Redesigning an antibody Fv against pantoate--beta-alanine ligase

We start with an antibody Fv that sits across the helices, strands and loops of pantoate--beta-alanine ligase from unclassified Verrucomicrobiota, possibly just one domain of that enzyme. All structures and outcomes here are computed predictions, and none is an experimental measurement.

Target: MVLHKALLAAANASEKSARDIVDLARKMIGAAPLAQIDYVELVDAETLQPVEMVRPNSLLALAVFFGKTRLIDNILLA

Starting design: VH: QVQLQQPGAELVKPGASVRLSCKASGYTVYDYYLYWVRQRPGQGLQSIGGISFYDGKTNFNERFKTKATLTVDKSSSIAYLQLNSLTSEDSAVYYCTRRLFGIVGRGFAYWGQGTLVTVSA VL: DIQMTQTTSSLSASLGDRVTISCRASQDIGNELNWYQQKPDGTVKLLIYYASNLQSGVSSRFSGSGSGTDYSLTIKNLEQEDIATYFCQQSEGIIKTFGGGTKLEIK

The predicted pose of the binder on its target:
Amino acid sequence: MVLHKALLAAANASEKSARDIVDLARKMIGAAPLAQIDYVELVDAETLQPVEMVRPNSLLALAVFFGKTRLIDNILLA
Amino acid sequence: QVQLQQPGAELVKPGASVRLSCKASGYTVYDYYLYWVRQRPGQGLQSIGGISFYDGKTNFNERFKTKATLTVDKSSSIAYLQLNSLTSEDSAVYYCTRRLFGIVGRGFAYWGQGTLVTVSA
Amino acid sequence: DIQMTQTTSSLSASLGDRVTISCRASQDIGNELNWYQQKPDGTVKLLIYYASNLQSGVSSRFSGSGSGTDYSLTIKNLEQEDIATYFCQQSEGIIKTFGGGTKLEIK
Repeated sequence: MVLHKALLAAANASEKSARDIVDLARKMIGAAPLAQIDYVELVDAETLQPVEMVRPNSLLALAVFFGKTRLIDNILLA
Repeated sequence: QVQLQQPGAELVKPGASVRLSCKASGYTVYDYYLYWVRQRPGQGLQSIGGISFYDGKTNFNERFKTKATLTVDKSSSIAYLQLNSLTSEDSAVYYCTRRLFGIVGRGFAYWGQGTLVTVSA
Repeated sequence: DIQMTQTTSSLSASLGDRVTISCRASQDIGNELNWYQQKPDGTVKLLIYYASNLQSGVSSRFSGSGSGTDYSLTIKNLEQEDIATYFCQQSEGIIKTFGGGTKLEIK
């Protein structure tokens, strides 16, 4: 599933800005022809507020439409 | 602060086309869809569709697919709504709007002032 | 597209009243339900998102409830400034559809 692959690729990136992590995930998902991104966001897992840099307890969350179906996935970054 | 700037009014003739602008500022436009909403006089809000600044992908309310075209200019952070083959039925206020940060919610939290389009002979 | 129905098109109430505005979706929308206030001058403001979350800067006199297909907006201690039209909107689908609106008047 491209969503999970995008999350895993982002999780394996280290010392990256939120912009770089989100852009990586968006690029991977955007390659899928039917995908329409709802959101791709990096946040603090407890407060759900945006973070500028990957840090412990960061959550990468995404939602993507494939046709009329919205799929949601996330990964906690260590 | 998030700002969505729209011209106040456009006067156009039947059969013509018009391109409405929405200048976005105060946020990273790449990260959000920009949505358009129509309101005819005395009527409710109607979603037209949305467009991503990231890749230009669009979604349209079925009833607007032939009437409207959405585009973006990434370098200027301007979204455009083009309306074709105008009739008096297209006279309305056209709003651009941006939603909340997605994980928080998907409500339309930021609204432009709206552009009043008047189609008159 | 998901249809949103507000069966009450207008509602009349007195200052200080508690009013409830109903909204129904044509299918389960998983609490992806938002409420908006449109003042007579055309200004639109988000009040409630995800069925029950109060938007920042919105009076606690407003609250949202419901689930599945049936949702409600409640306004407590009605004030003159609450004269407006209230719209529900679903954000579950790719197309974000609005209800027809409920116009609130103070008698």

Numbering is sequential along each chain, and antibody residues are marked heavy or light. On the helical side, heavy Asp31 forms a salt bridge with target Arg19, and heavy Tyr54 rests against target Arg26. Heavy Tyr33 and Lys57 hydrogen-bond to the target backbone. Along the strands, heavy Arg99 pairs with target Asp38, while heavy Phe101, Gly102 and Ile103 gather around target Glu41. Light Glu32 and Glu92 both pair with target Arg70.

1. We begin with heavy Y33E, which is predicted to leave binding about the same. Tyrosine hydrogen-bonds to the backbone of target Ile37, whereas glutamate only grazes that residue. New contacts elsewhere, including a salt bridge from heavy Arg99 to target Glu41, may compensate. We keep the starting design.

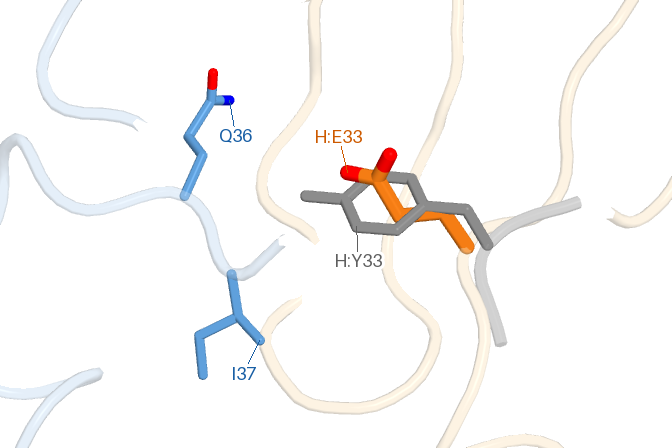
Heavy Y33E is shown by target Gln36 and Ile37, with the old side chain gray, the new one orange and target residues blue. The close-ups each come from a single predicted structure, whose polar contacts are dashed; the text counts only contacts that most of the models share.

2. Heavy R99P with light E92A is expected to hurt badly. The old side chains form salt bridges with target Asp38 and Arg70, respectively, and neither replacement is charged. Proline may also distort the loop, but the variant cannot be placed reliably, so the cause is uncertain. Both are dropped.

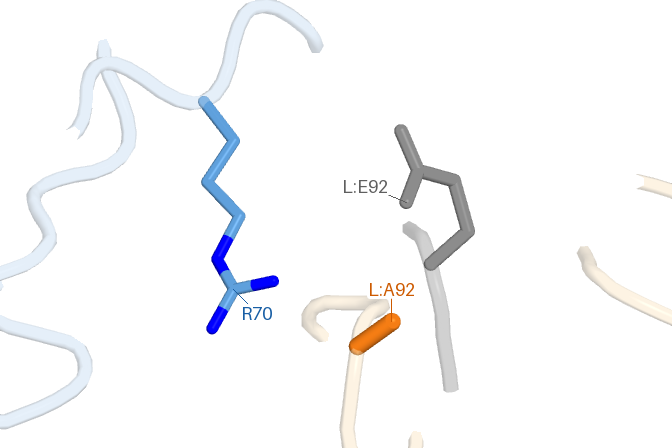
Light E92A is shown with target Arg70.

3. Heavy S52N with heavy G56D is predicted to boost binding, giving the best design so far. Heavy position 52 shifts from brushing target Arg26 to brushing Ile37, and heavy position 56 has no stable contact either way. The benefit may be indirect, since heavy Asp31 gains a salt bridge with target Arg26.

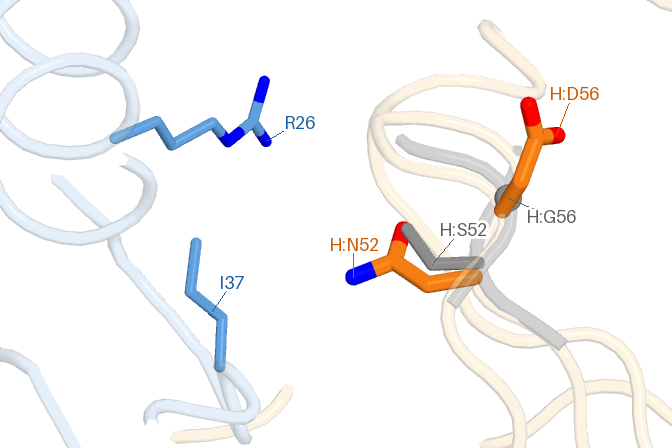
Heavy S52N and G56D appear with target Arg26 and Ile37.

4. Next comes light E92M, which is expected to help and is kept. A salt bridge with target Arg70 gives way to faint contact with target Phe65 and Arg70. Meanwhile, heavy Tyr54 reaches target Lys27, and heavy Lys57 gains hydrogen bonds to the backbone of target Gly30 and Ala32. Perhaps releasing that salt bridge lets the antibody settle better.

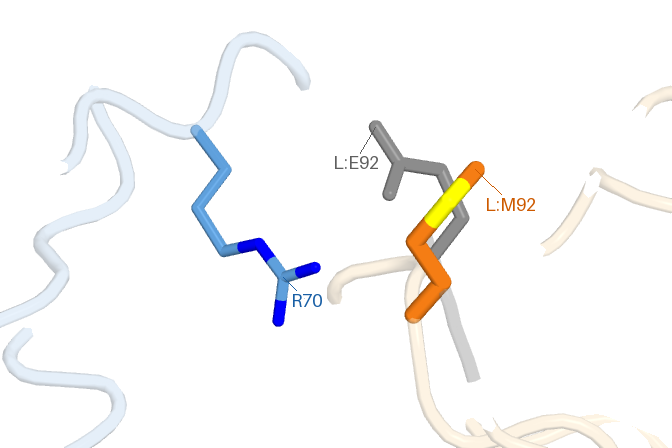
Light E92M appears with target Arg70.

5. Heavy Y54D with light G93L is predicted to diminish binding, so neither stays. The tyrosine lies against target Arg26 and Lys27, while aspartate, despite its complementary charge, hardly reaches Arg26. Heavy Asp31 also loses its bridge to that arginine. Light position 93 skims target Phe65 either way, making the missing ring the likelier cause.

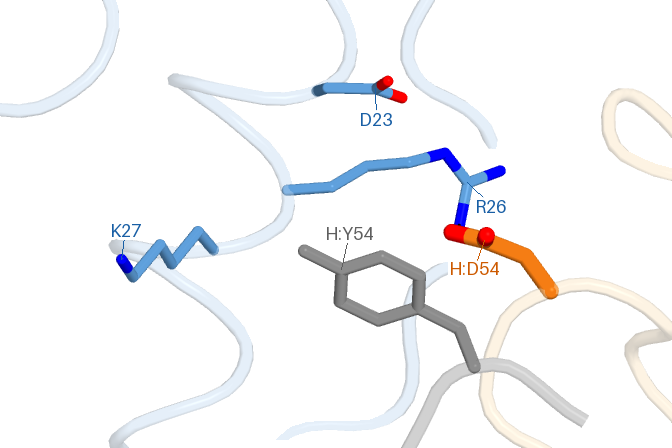
Heavy Y54D is drawn with target Asp23, Arg26 and Lys27.

6. Heavy G102K is expected to hurt greatly. Glycine here only brushes target Tyr39 and Glu41. Lysine presses against Glu41 but brings its positive charge near target Arg26, suggesting repulsion, crowding or both. Glycine stays.

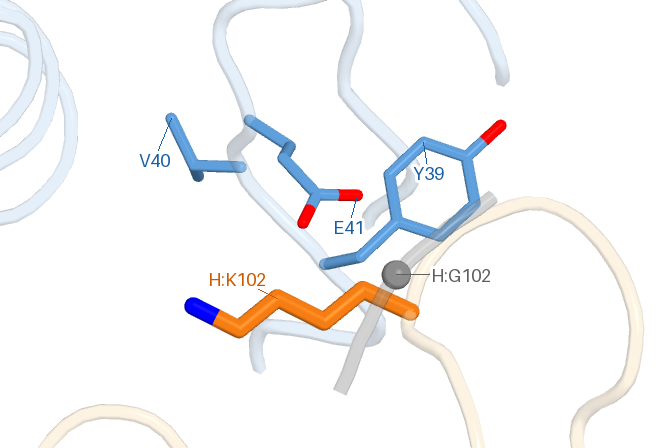
Heavy G102K is shown with target Tyr39, Val40 and Glu41.

7. This round pairs heavy F53T with heavy Y54F, and the prediction is a boost in binding. Heavy position 53 has no lasting contact before or after. Heavy Phe54 keeps the ring against target Arg26 and Lys27 and adds Asp23, while heavy Tyr32 settles against Arg26. That packing may outweigh the salt bridges heavy Asp31 loses. Both changes carry forward.

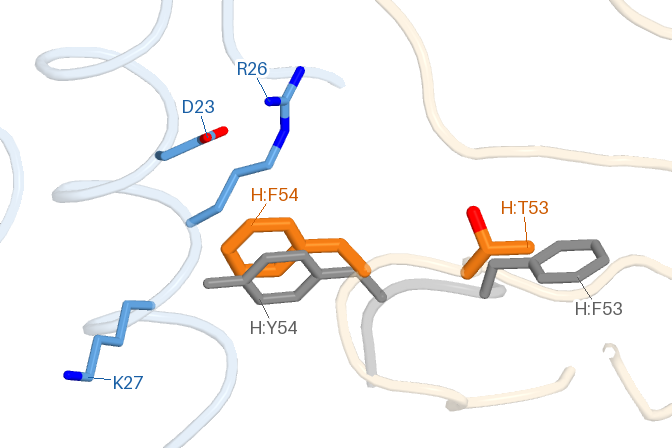
Heavy Y54F and F53T appear with target Asp23, Arg26 and Lys27.

8. Heavy Y30T and I103V together are expected to help, and both join the best design so far. Heavy position 30 keeps its backbone hydrogen bond to target Arg26. Valine preserves the backbone bond to target Glu41 and contact with Val43, trading packing against target Ala61 for Tyr39, Glu41 and Leu48. The smaller hydrophobic group may fit these strands better. Heavy Asp31 also regains its bridge to target Arg19.

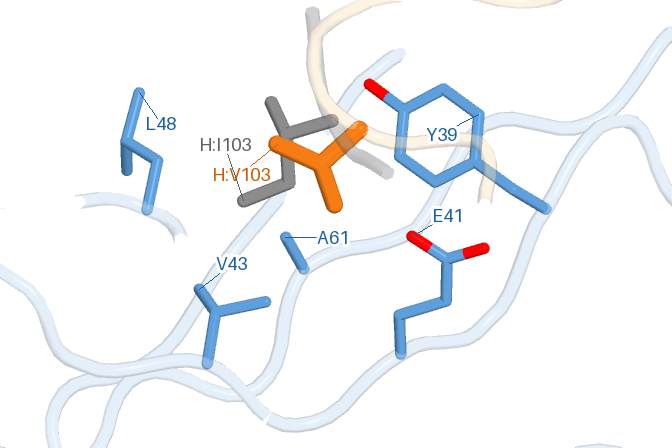
Heavy I103V is drawn with target Tyr39, Glu41, Val43, Leu48 and Ala61.

9. With heavy V29F and Y33N, predicted binding is essentially unchanged. Heavy position 29 makes no steady contact in either form, and asparagine preserves tyrosine's hydrogen bond to the backbone of target Ile37. Heavy Thr28 engages target Arg19 while heavy Arg99 loses its bonds to target Asp38, possibly an even trade. The pair is not adopted.

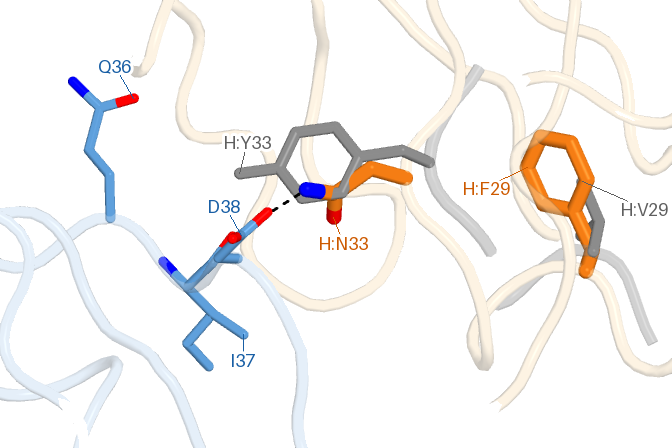
Heavy Y33N and V29F appear with target Gln36, Ile37 and Asp38.

10. Heavy Y33W with heavy K57R is predicted to diminish binding sharply, and we discard both. Tryptophan bonds to the backbone of target Asp38 as well as Ile37. Arginine, however, loses lysine's hydrogen bond to target Ala32 and its snug fit against Gly30. Its broad tip may suit these backbone carbonyls poorly, though tryptophan's bulk could also matter.

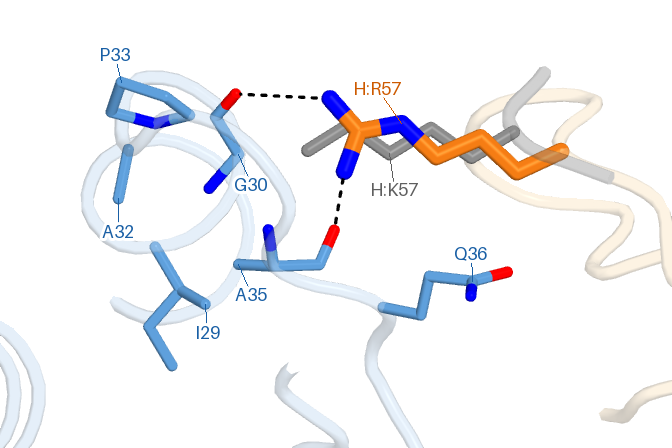
Heavy K57R is shown with target Ile29, Gly30, Ala32, Pro33, Ala35 and Gln36.

11. Now take heavy T58N and N59R, which are expected to hurt severely. Arginine turns a faint contact with target Gln36 into packing and a hydrogen bond, but heavy position 58 loses its backbone bond to that residue. Heavy Phe54 also lets go of target Lys27, and heavy Lys57 of target Gly30, suggesting a displaced loop. Neither is kept.

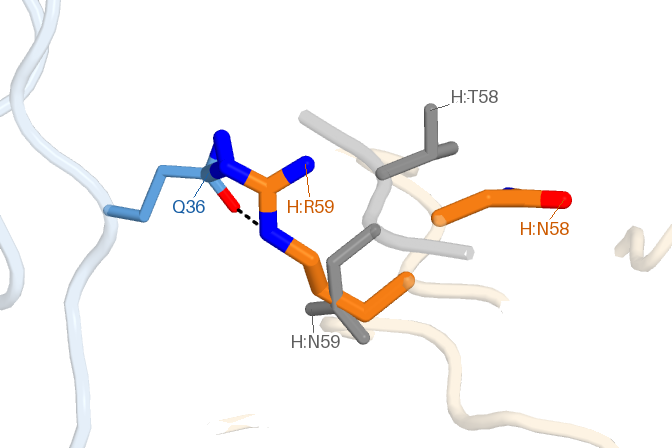
Heavy N59R and T58N are drawn with target Gln36.

12. Heavy K57T plus F101Y is predicted to diminish binding greatly and is set aside. Threonine loses all of lysine's bonds to the backbone of target Gly30, Ala32 and Ala35, probably for lack of reach. Tyrosine retains phenylalanine's packing against target Glu41 and Pro50 but not Val43. Either loss could contribute.

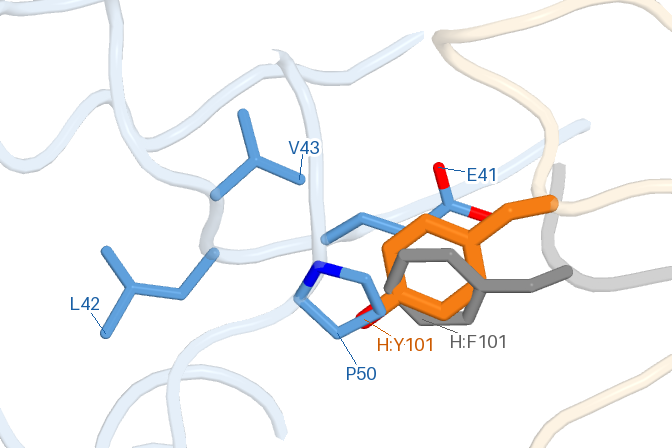
Heavy F101Y appears with target Glu41, Leu42, Val43 and Pro50.

13. Heavy N52R with heavy G102N is expected to hurt badly. Beforehand, heavy Asn52 grazes target Ile37, and the backbone of heavy Gly102 bonds to target Glu41. The variant has no dependable modelled arrangement, so contacts cannot explain the result. The best design so far stands.

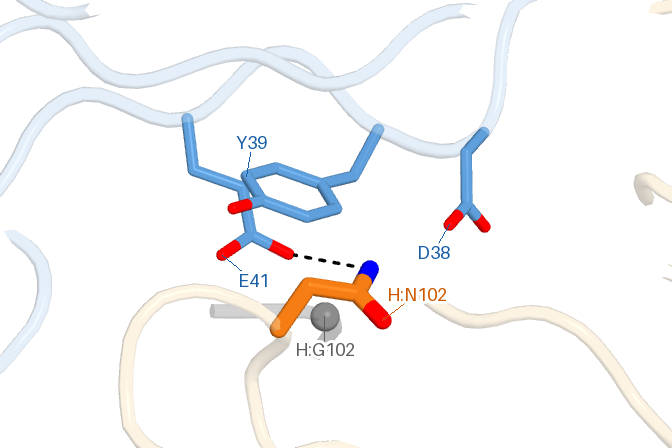
Heavy G102N is shown with target Asp38, Tyr39 and Glu41.

14. Heavy Y33R and N59R are predicted to diminish binding and are left out. Heavy Arg33 loses the hydrogen bond to target Ile37, while heavy Arg59 remains loosely placed, skimming target Gln36, Gly67 and Lys68. Heavy Arg106 also loses a salt bridge with target Asp38. Neither added charge seems to find a firm partner.

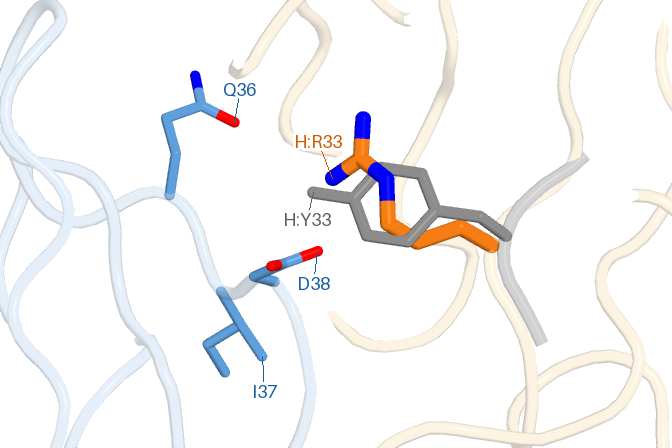
Heavy Y33R is drawn with target Gln36, Ile37 and Asp38.

15. This round combines heavy Y33N, L100Q, F101G and V104L, and is expected to help. All are kept. Heavy Asn33 retains the bond to target Ile37, heavy position 100 still has no steady contact, and heavy Leu104 rests on target Leu48 as valine does. Heavy Gly101 surrenders the ring's packing against target Glu41, Val43 and Pro50, while heavy Thr28 engages target Arg19. A more flexible loop may seat better, but the contacts single out no cause.

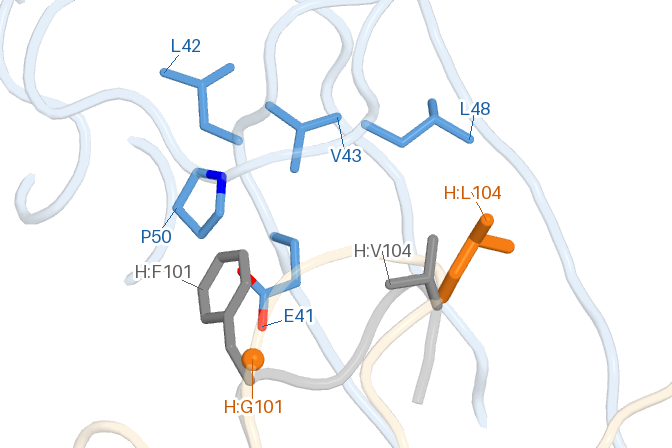
Heavy F101G and V104L appear with target Glu41, Leu42, Val43, Leu48 and Pro50.

16. Heavy G102H is expected to hurt, so glycine remains. Its backbone hydrogen bond to target Glu41 gives way to glancing contacts. Heavy Val103 loses a backbone bond with target Leu48, and heavy Arg106 its bond to target Tyr39. This turn probably has little tolerance for a side chain.

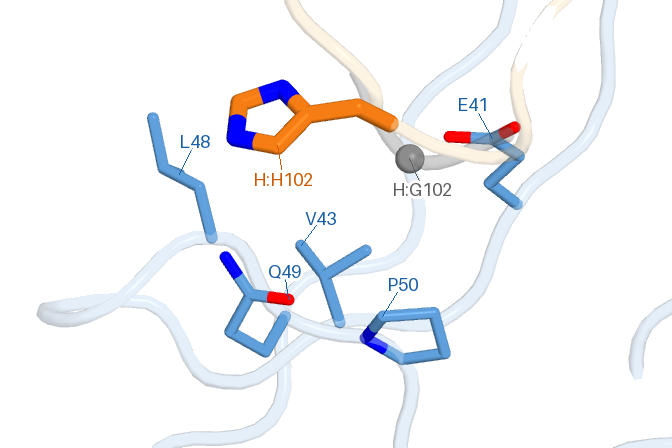
Heavy G102H is shown with target Glu41, Val43, Leu48, Gln49 and Pro50.

17. Heavy Y32F, F54V and N59H with light G93S are predicted to diminish binding steeply, and none is kept. Heavy Val54 lacks the ring's contact with target Asp23, and heavy His59 loses asparagine's hydrogen bond to target Gln36. The other changed positions remain marginal contacts. Target Arg26 loses its bonds to heavy Asp31, and its new hydrogen bonds elsewhere apparently do not compensate.

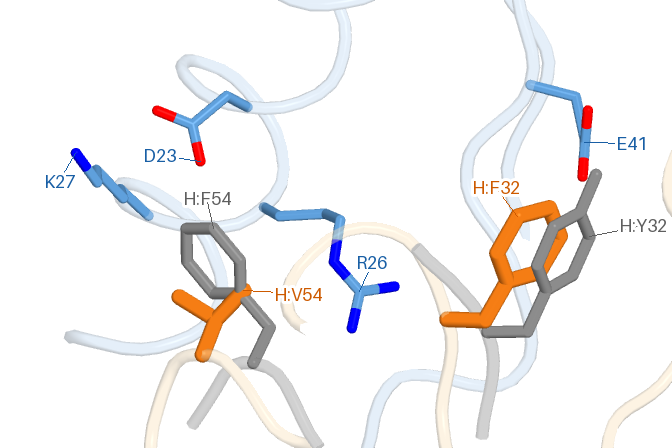
Heavy F54V and Y32F appear with target Asp23, Arg26, Lys27 and Glu41.

The overall best design comes from round 15. It is predicted to bind far better than the start, with a confidently modelled interface.

Final design: VH: QVQLQQPGAELVKPGASVRLSCKASGYTVTDYNLYWVRQRPGQGLQSIGGINTFDDKTNFNERFKTKATLTVDKSSSIAYLQLNSLTSEDSAVYYCTRRQGGVLGRGFAYWGQGTLVTVSA VL: DIQMTQTTSSLSASLGDRVTISCRASQDIGNELNWYQQKPDGTVKLLIYYASNLQSGVSSRFSGSGSGTDYSLTIKNLEQEDIATYFCQQSMGIIKTFGGGTKLEIK

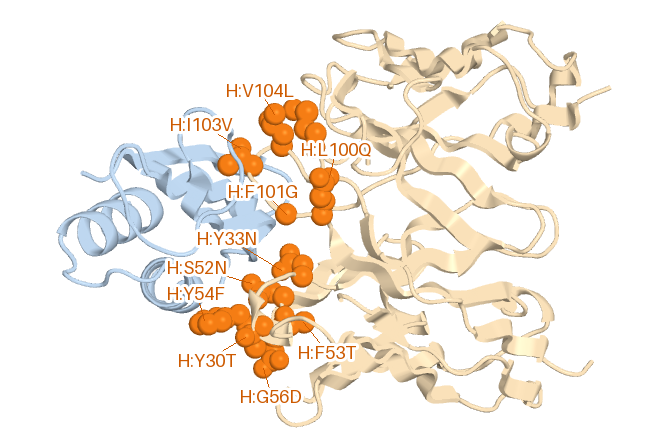
The final complex shows the target in pale blue, the antibody in pale orange and side chains that differ from the start as orange spheres.

So what does this target want? On the helical side, the predictions favor an aromatic ring at heavy position 54, lying against target Asp23, Arg26 and Lys27, with heavy Thr28 and Asp31 engaging the nearby arginines. They favor lysine at heavy position 57 to reach backbone carbonyls, and small polar residues at heavy positions 33, 58 and 59, beside target Gln36 and Ile37.

Along the strands, they favor glycine at heavy position 102, bonding to target Glu41, followed by aliphatic side chains against target Val43 and Leu48. Heavy Arg99 and light Lys96 meet target Glu41 and Asp38, and light Ile94 covers target Phe65. Light Glu32 pairs with target Arg70, while light position 92 fares better as methionine than as another acid.

The predictions argue against larger residues at heavy position 102. More tentatively, because these changes come in combinations, they discourage removing the ring at heavy position 54, replacing heavy Lys57 or Arg99, and putting arginine at heavy positions 33, 52 or 59.